The target was a GGDEF domain-containing protein from Pseudomonas.

Target sequence: MFDQVISLESGRDVLTRLLNRRCLQSVMLRELNYLRRNESFLSVLTIDIDSFKFINDSYGHAVGDEVIKRVATLVSESVRGGDYVFRLGGEEFLVVLVEASEIPARRVAEKICRRVQKEIISINDGRSISVTVSIGVAEYDGHPDYTRLLKASDAALYVAKSNGRNQVVVSSSLHVN

Starting minibinder: SLEFIKGFSDEEAQLAYNLLLLSLEQARARKAPNAGEVRQNAVELQAFLKAEGFKVDFRPIPR

Computed backbone of the complex, before any changes:
């Protein structure tokens, strides 16, 4: 069942071939069950393309689609084969980093953020554009409802955007307050 | 947009508020040019959480 879910076309985003939102619950339940048996770590990255509406409004949806595809490639190249990369919708991506606590997860997030920043995206007609991403990071805290983990990552992402975009915020920063 | 917060519990909203205040404190400490924008975002989040009825400890937003 799990292998069928992640290999089926219905579990994949048409534009990027990343896992789609329909796969998310199955992946999370499987990986958290494994993690609990093995006392391992898991972290998530919630990634959003900065100012994506402006890109669509200025260059059209075909260029927006090229930007999404290029970012999807950069994210996929930045993670290991056992990790999971999702497109949740529009300009939002989720990464599930297996066997990764917050410090390694932050390092992966920083790598993605810098790689996207440095990428020059060639579009039709010879023009080039650049984009950035903002990233929220959260480490799984053992709570049985995995959506709590996703909400922590979403809150960190919101703060990254509020703090000026093009940056990584980790949700554990609250432990210092 | 703050719509993503409407499904949060009070505890999750408290986390978001505290994280944004920490970010503001850090922006002010390093005299970031955008500290005023971060402060305004904190004000907006506070107003949103109050309007939605979240039970959050609203520590004061620094000037």
């Amino acid at each position: 069942m799990f292998d069928q879910v992640i290999s089926l076309e219905s579990g994949r985003d048409v534009l990027t071939r990343l896992l789609n939102r329909r796969c998310l619950q199955s992946v999370m339940l499987r990986e958290l069950n494994y993690l609990r048996r093995n006392e391992s770590f898991l972290s998530v990255l919630t990634i959003d393309i900065d100012s994506f509406k402006f890109i669509n409004d200025s260059y059209g949806h075909a260029v927006g689609d090229e930007v999404i595809k290029r970012v999807a490639t950069l994210v996929s190249e930045s993670v290991r084969g056992g990790d999971y990369v999702f497109r949740l919708g529009g300009e939002e991506f989720l990464v599930v980093l297996v066997e990764a606590s917050e410090i390694p997860a932050r390092r992966v997030a920083e790598k993605i953020c810098r790689r996207v920043q440095k990428e020059i995206i060639s579009i039709n007609d010879g023009r080039s554009i650049s984009v950035t991403v903002s990233i929220g990071v959260a480490e799984y805290d053992g709570h049985p409802d995995y959506t709590r983990l996703l909400k922590a990552s979403d809150a960190a992402l919101y703060v990254a955007k509020s703090n000026g975009r093009n940056q990584v915020v980790v949700s554990s920063s609250l432990h210092v307050n | 947009s703050l719509e993503f917060i409407k499904g949060f519990s009070d505890e999750e909203a408290q986390l978001a508020y505290n994280l944004l205040l920490l970010s503001l404190e850090q922006a002010r400490a390093r005299k970031a040019p955008n500290a005023g924008e971060v402060r305004q975002n904190a004000v907006e989040l506070q107003a949103f959480l109050k309007a939605e009825g979240f039970k959050v400890d609203f520590r004061p937003i620094p000037r």

However plausible they look, the structures and binding effects described here were all predicted, and none was measured.

## Design 1: Positions 8 and 22

The starting binder served as the first template and received two swaps, F to Y at position 8 and L to R at position 22. F8, in a loop, had rested against the target's K151, and L22, in the first helix, against its S173.

The modelled interaction got far weaker, and the binder could not be placed with confidence. Both swaps added polarity to hydrophobic contacts, so either could have been responsible.

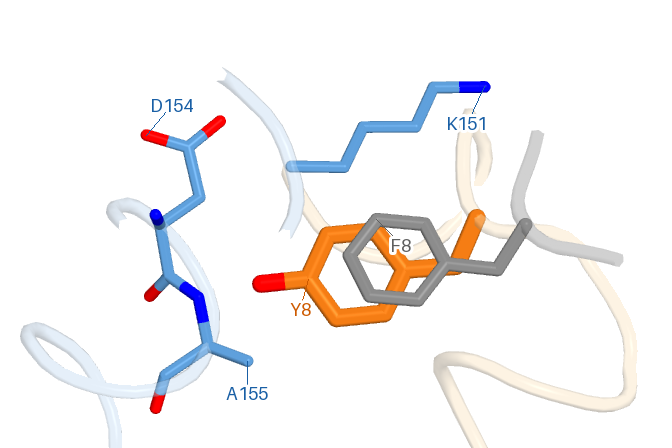
F to Y at position 8, with the old side chain in gray, the new one in orange, and target residues K151, D154 and A155 in blue. In every panel, a dashed line is a polar contact in that particular model; some don't hold up in repeat predictions, and the text doesn't count them.

## Design 2: Two leucines

This design swapped L to I at position 15 and L to M at position 19, both in the first helix. L15 had touched target residues A152 and L174, while L19 lay across the target's A156, V159, V169 and L174.

It underperformed badly in silico, with no reliable binding arrangement. Since both replacements were still hydrophobic, side-chain shape probably mattered at one or both sites.

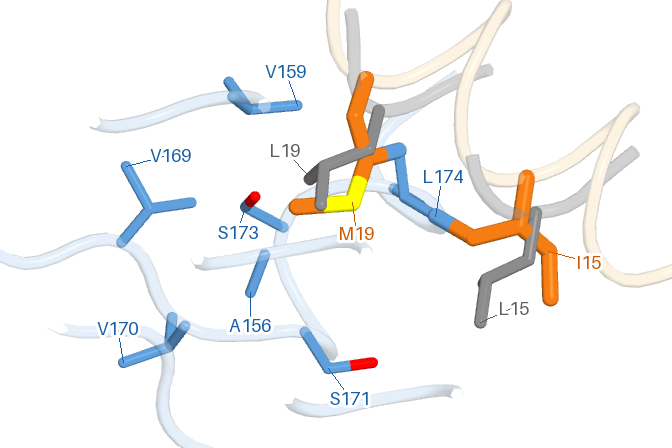
L to I at position 15 and L to M at position 19, near target residues including A156, V159, V169 and L174.

## Design 3: Histidine at position 4

The only swap was F to H at position 4, a loop residue that had leaned on the target's D154 and Y158.

The design underperformed the template in silico. Its placement was uncertain, but histidine's smaller, more polar ring may have been a poorer partner for the target's tyrosine.

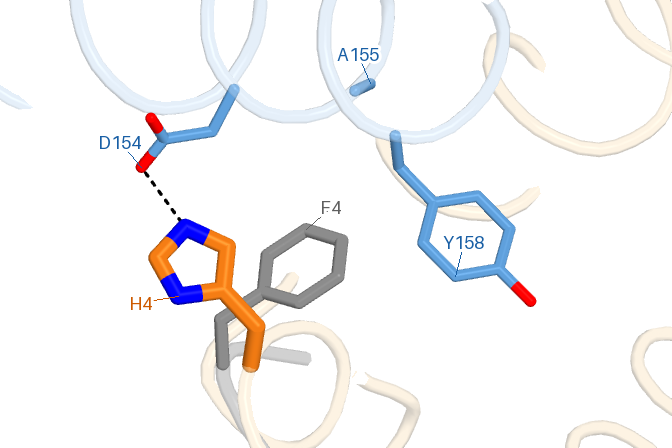
F to H at position 4, beside target residues D154, A155 and Y158.

## Design 4: Along the first helix

Three swaps came together: E to L at position 12, N to L at position 18 and A to H at position 27. E12 had lain against the target's K151 and formed a salt bridge with it. N18 only grazed target L174, and A27 had no lasting contact.

The result was a much weaker modelled interaction, without a dependable structure for the complex. Leucine cannot form a salt bridge, making position 12 the natural suspect, although that swap was not tested alone.

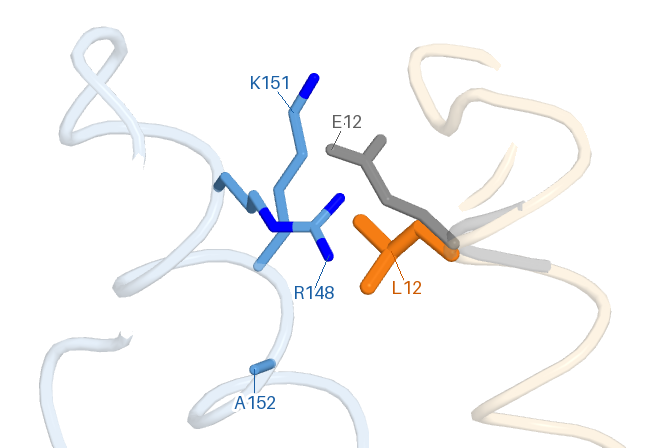
E to L at position 12, overlaid on the template's pose, with target residues R148, K151 and A152.

## Design 5: Position 45

In the second helix, the swap of L to E at position 45 replaced a residue that just brushed the target's Y158.

The modelled interaction weakened, and no trustworthy placement emerged. A charge here may have disturbed hydrophobic packing, either at the interface or within the binder.

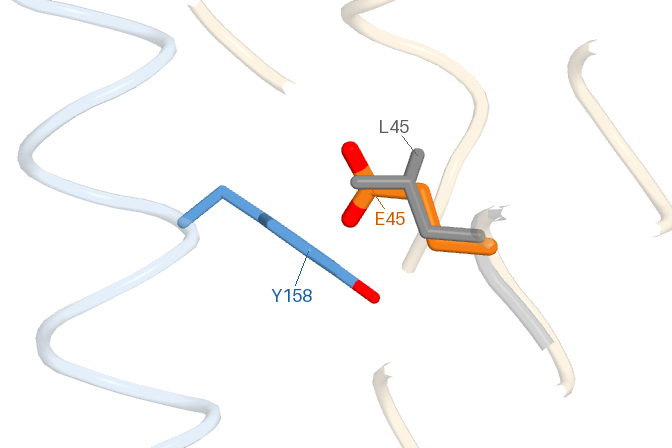
L to E at position 45, overlaid on the template's pose, beside target Y158.

## Design 6: Position 23

Next came S to A at position 23, in the first helix. The serine had made a hydrogen bond to the target's N163.

This design outperformed the template in silico by a wide margin and took its place. A23 nestled against target N163, and the binder's L45 now packed against target Y158. Alanine favors helices and has no hydroxyl to strip of water on binding, which may have outweighed the lost hydrogen bond.

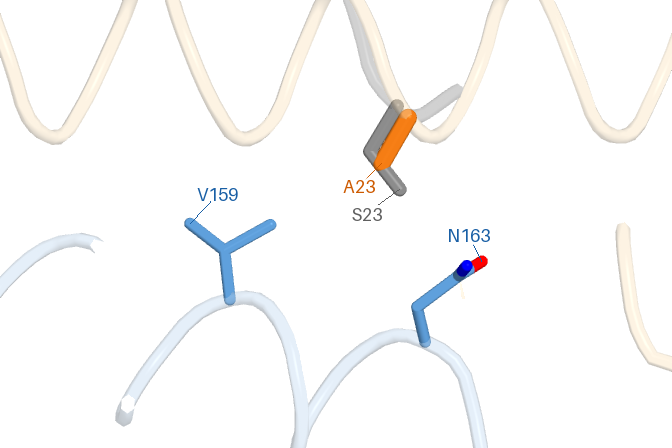
S to A at position 23, with target residues V159 and N163.

## Design 7: Position 59

The swap of R to V at position 59 fell in the binder's tail, where the arginine had no stable contact with the target.

The modelled interaction became far weaker. Valine made no stable contact either, so the contacts left this result unexplained.

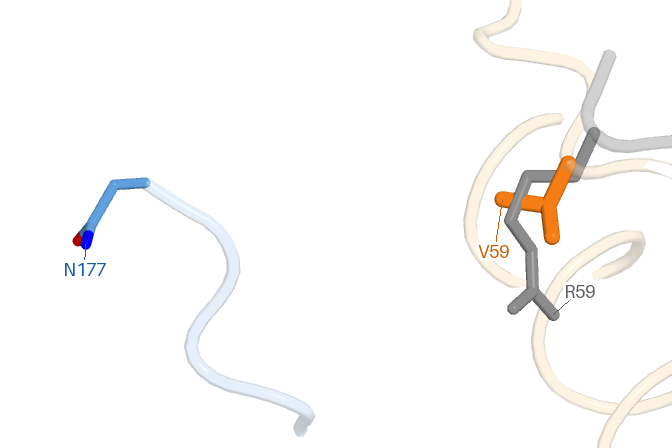
R to V at position 59, with target N177.

## Design 8: Across both helices

This design combined A to V at position 16, A to N at position 23 and V to Q at position 38. A16 had skimmed the target's A155 and V159, while A23 and V38, one from each helix, both met its N163.

In silico, it underperformed heavily and could not be positioned reliably. Two larger, polar side chains might have crowded target N163, though the three effects could not be separated.

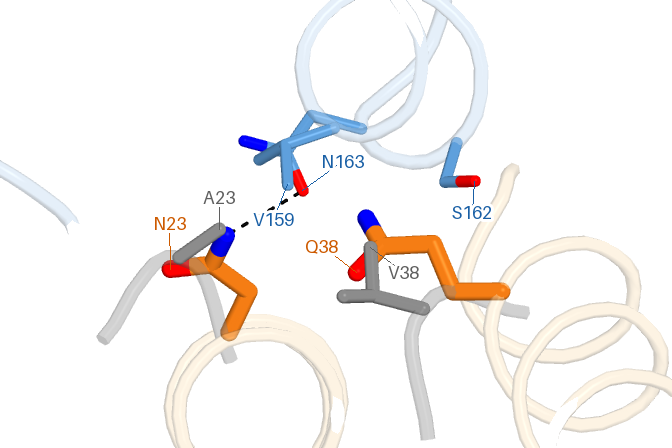
A to N at position 23 and V to Q at position 38, near target residues V159, S162 and N163.

## Design 9: Two aspartates

The first helix received E to D at position 11 and N to D at position 18. In the template, E11 scarcely reached the target's R148, and N18 had no consistent partner.

The modelled interaction got stronger, and both swaps entered the template. D11 formed a salt bridge with target R148, as did the binder's E12, while D18 settled against target L174. The shorter acid at position 11 may have suited the arginine's geometry, but either swap could have supplied the gain.

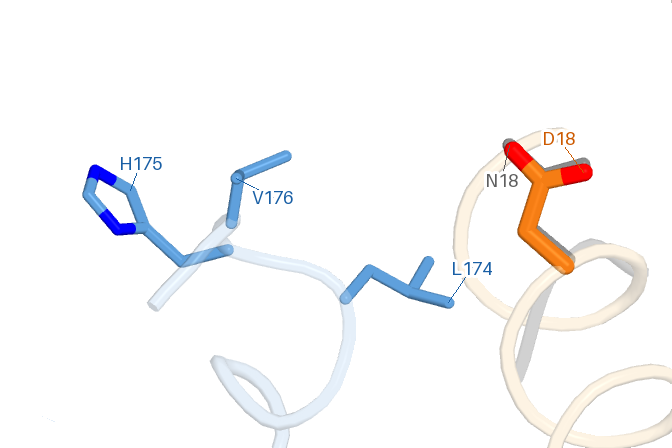
N to D at position 18, with target residues L174, H175 and V176.

## Design 10: Position 60

Back in the tail, P to E at position 60 replaced a proline that had no regular contact with the target.

The modelled interaction was essentially unchanged, and the template kept its proline. E60 also found no partner, consistent with a site outside the interface. The binder's L20 picked up a contact with target Y158, to no evident benefit.

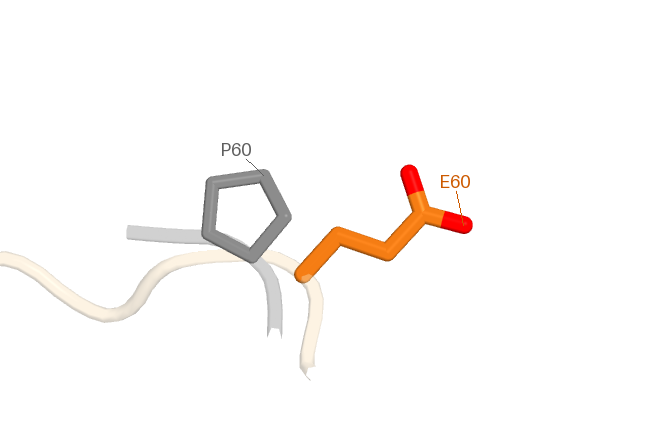
P to E at position 60, with no target residue near enough to draw.

## Design 11: Methionine at position 4

Here the swap was F to M at position 4, exchanging the ring that lay against the target's D154 and Y158 for a flexible chain.

The design greatly underperformed in silico. M4 kept both partners and added target L157, while the binder's I5 gained target Y158 and its F8 gained target D154 and A155. However, E12 lost its salt bridges to the target's R148 and K151. The loop may have resettled at the expense of those charge pairs.

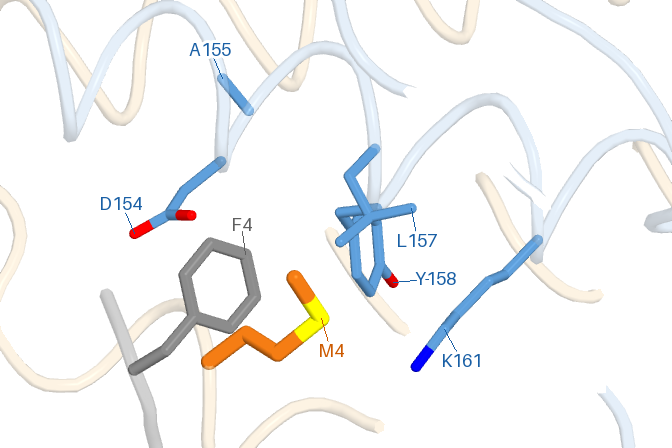
F to M at position 4, among target residues including D154, L157 and Y158.

## Design 12: Positions 8, 34 and 38

The swaps were F to H at position 8, N to S at position 34 and V to S at position 38. F8 had pressed on target K151. N34, in a loop, had hydrogen-bonded to the backbone of target N163, a residue that V38 also touched.

The modelled interaction weakened sharply, leaving the binder's placement uncertain. Smaller side chains may have loosened the hold on either of those target residues, or both.

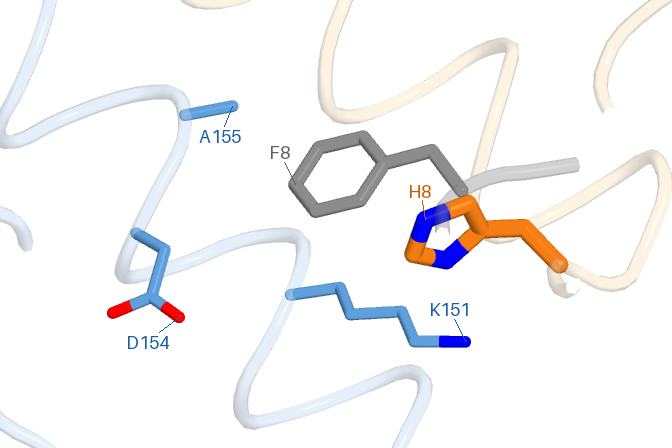
F to H at position 8, overlaid on the template's pose, with target residues K151, D154 and A155.

## Design 13: Positions 16, 22 and 63

This design swapped A to V at position 16, L to N at position 22 and R to Q at position 63. A16 had only glancing contact with target A155 and V159, L22 lay on target S173 and L174, and the terminal R63 had no steady partner.

It outperformed the template in silico, and all three swaps were carried forward. V16 packed against target A155 and Y158, and the binder's L15 and L19 also reached A155. Neither N22 nor Q63 engaged the target. D18 and L19 let go of target L174, and L45 of target Y158.

Valine plausibly filled space that alanine had left open. Still, it was never tested alone, and it had also appeared in design 8, where its companions may have masked any benefit.

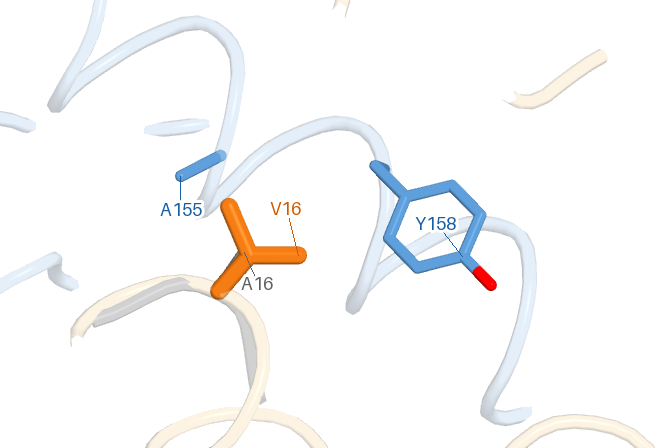
A to V at position 16, with target residues A155 and Y158.

## Design 14: Position 20

The swap of L to A at position 20 shortened a first-helix side chain that had covered the target's Y158 and V159.

A weaker modelled interaction followed. A20 made only faint contact with target V159, and although the binder's L45 regained target Y158, that apparently did not make up for the missing hydrophobic bulk.

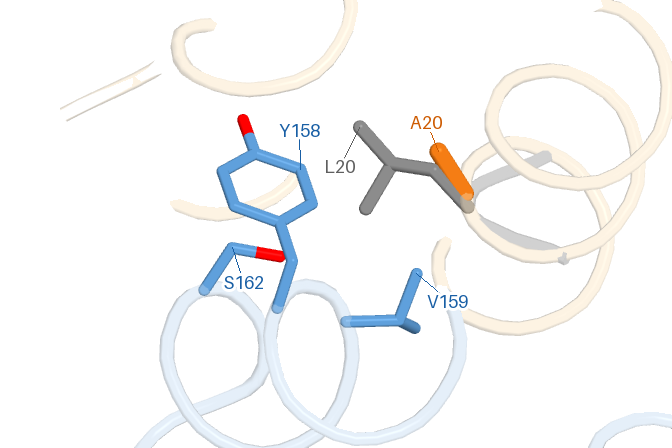
L to A at position 20, near target residues Y158, V159 and S162.

## Design 15: Tyrosine at position 4

Swapping F to Y at position 4 added a hydroxyl to the ring that sat against target D154 and Y158.

The design underperformed in silico by a large margin. Y4 kept the same partners, F8 gained target A155, and L19 traded that residue for the target's S173 and L174. These shifts offered no clear explanation, though the hydroxyl may have been costly to accommodate.

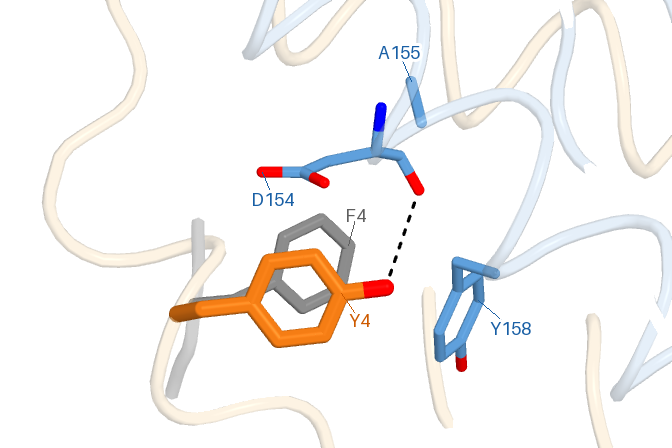
F to Y at position 4, beside target residues D154, A155 and Y158.

## Design 16: Positions 4 and 20

This design paired F to Q at position 4 with L to M at position 20. Both old residues had touched the target's Y158, with F4 also meeting its D154 and L20 its V159.

The modelled interaction got weaker. Q4 made no lasting contact, while M20 lay against target Y158 and S162. The binder's I5 and L45 gained contact with target Y158, and its F8 with target A155. Losing the phenyl ring was a likely cost, given the other swaps at position 4, but M20 may have contributed.

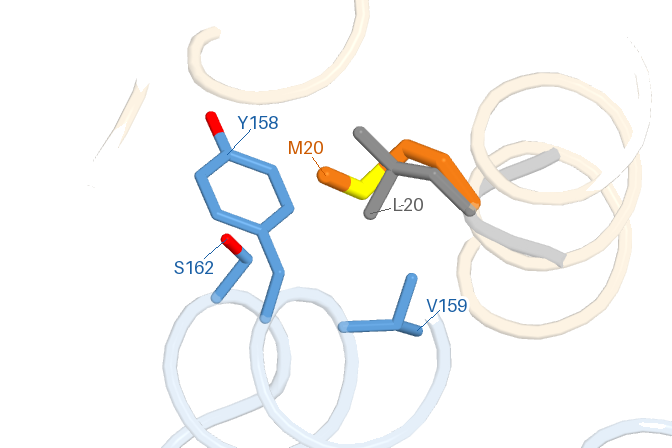
L to M at position 20, with target residues Y158, V159 and S162.

## What the predictions favored

Design 13 was the best overall and far outperformed the starting binder in silico, with a confidently predicted interface. It differed from the start by carrying D11, V16, D18, N22, A23 and Q63.

Final sequence: SLEFIKGFSDDEAQLVYDLLLNALEQARARKAPNAGEVRQNAVELQAFLKAEGFKVDFRPIPQ

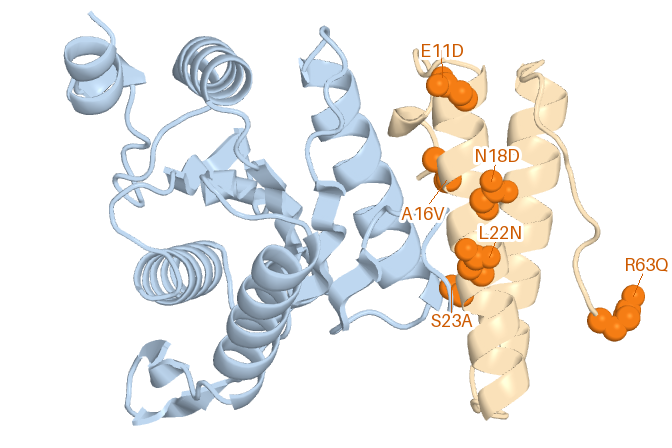
The final complex, with the target in pale blue, the binder in pale orange, and side chains that differ from the start as orange spheres.

The predictions favored a hydrophobic face on the binder's first helix, with L15, V16, L19 and L20 covering the target's A152, A155, A156, Y158 and V159. At one end, the binder's acidic D11 and E12 paired with target R148, and E12 with K151 too. At the other, they preferred alanine to serine at position 23, the only gain traced to a single swap. There the binder's V38 also met target N163, while its N34 and N41 offered hydrogen bonds to the target backbone at N163 and S162.

In the binder's opening loop, L2, F4 and F8 supplied nonpolar contacts to the target's Y158, D154 and K151. Phenylalanine was favored at position 4 over every alternative tried, even tyrosine.

The predictions argued against trimming L20 to alanine, putting glutamate at position 45 or replacing R59 with valine. More tentatively, because the swaps came in groups, they disfavored removing the acid at position 12, reshaping L15 and L19, and placing more polar side chains at positions 8 and 38.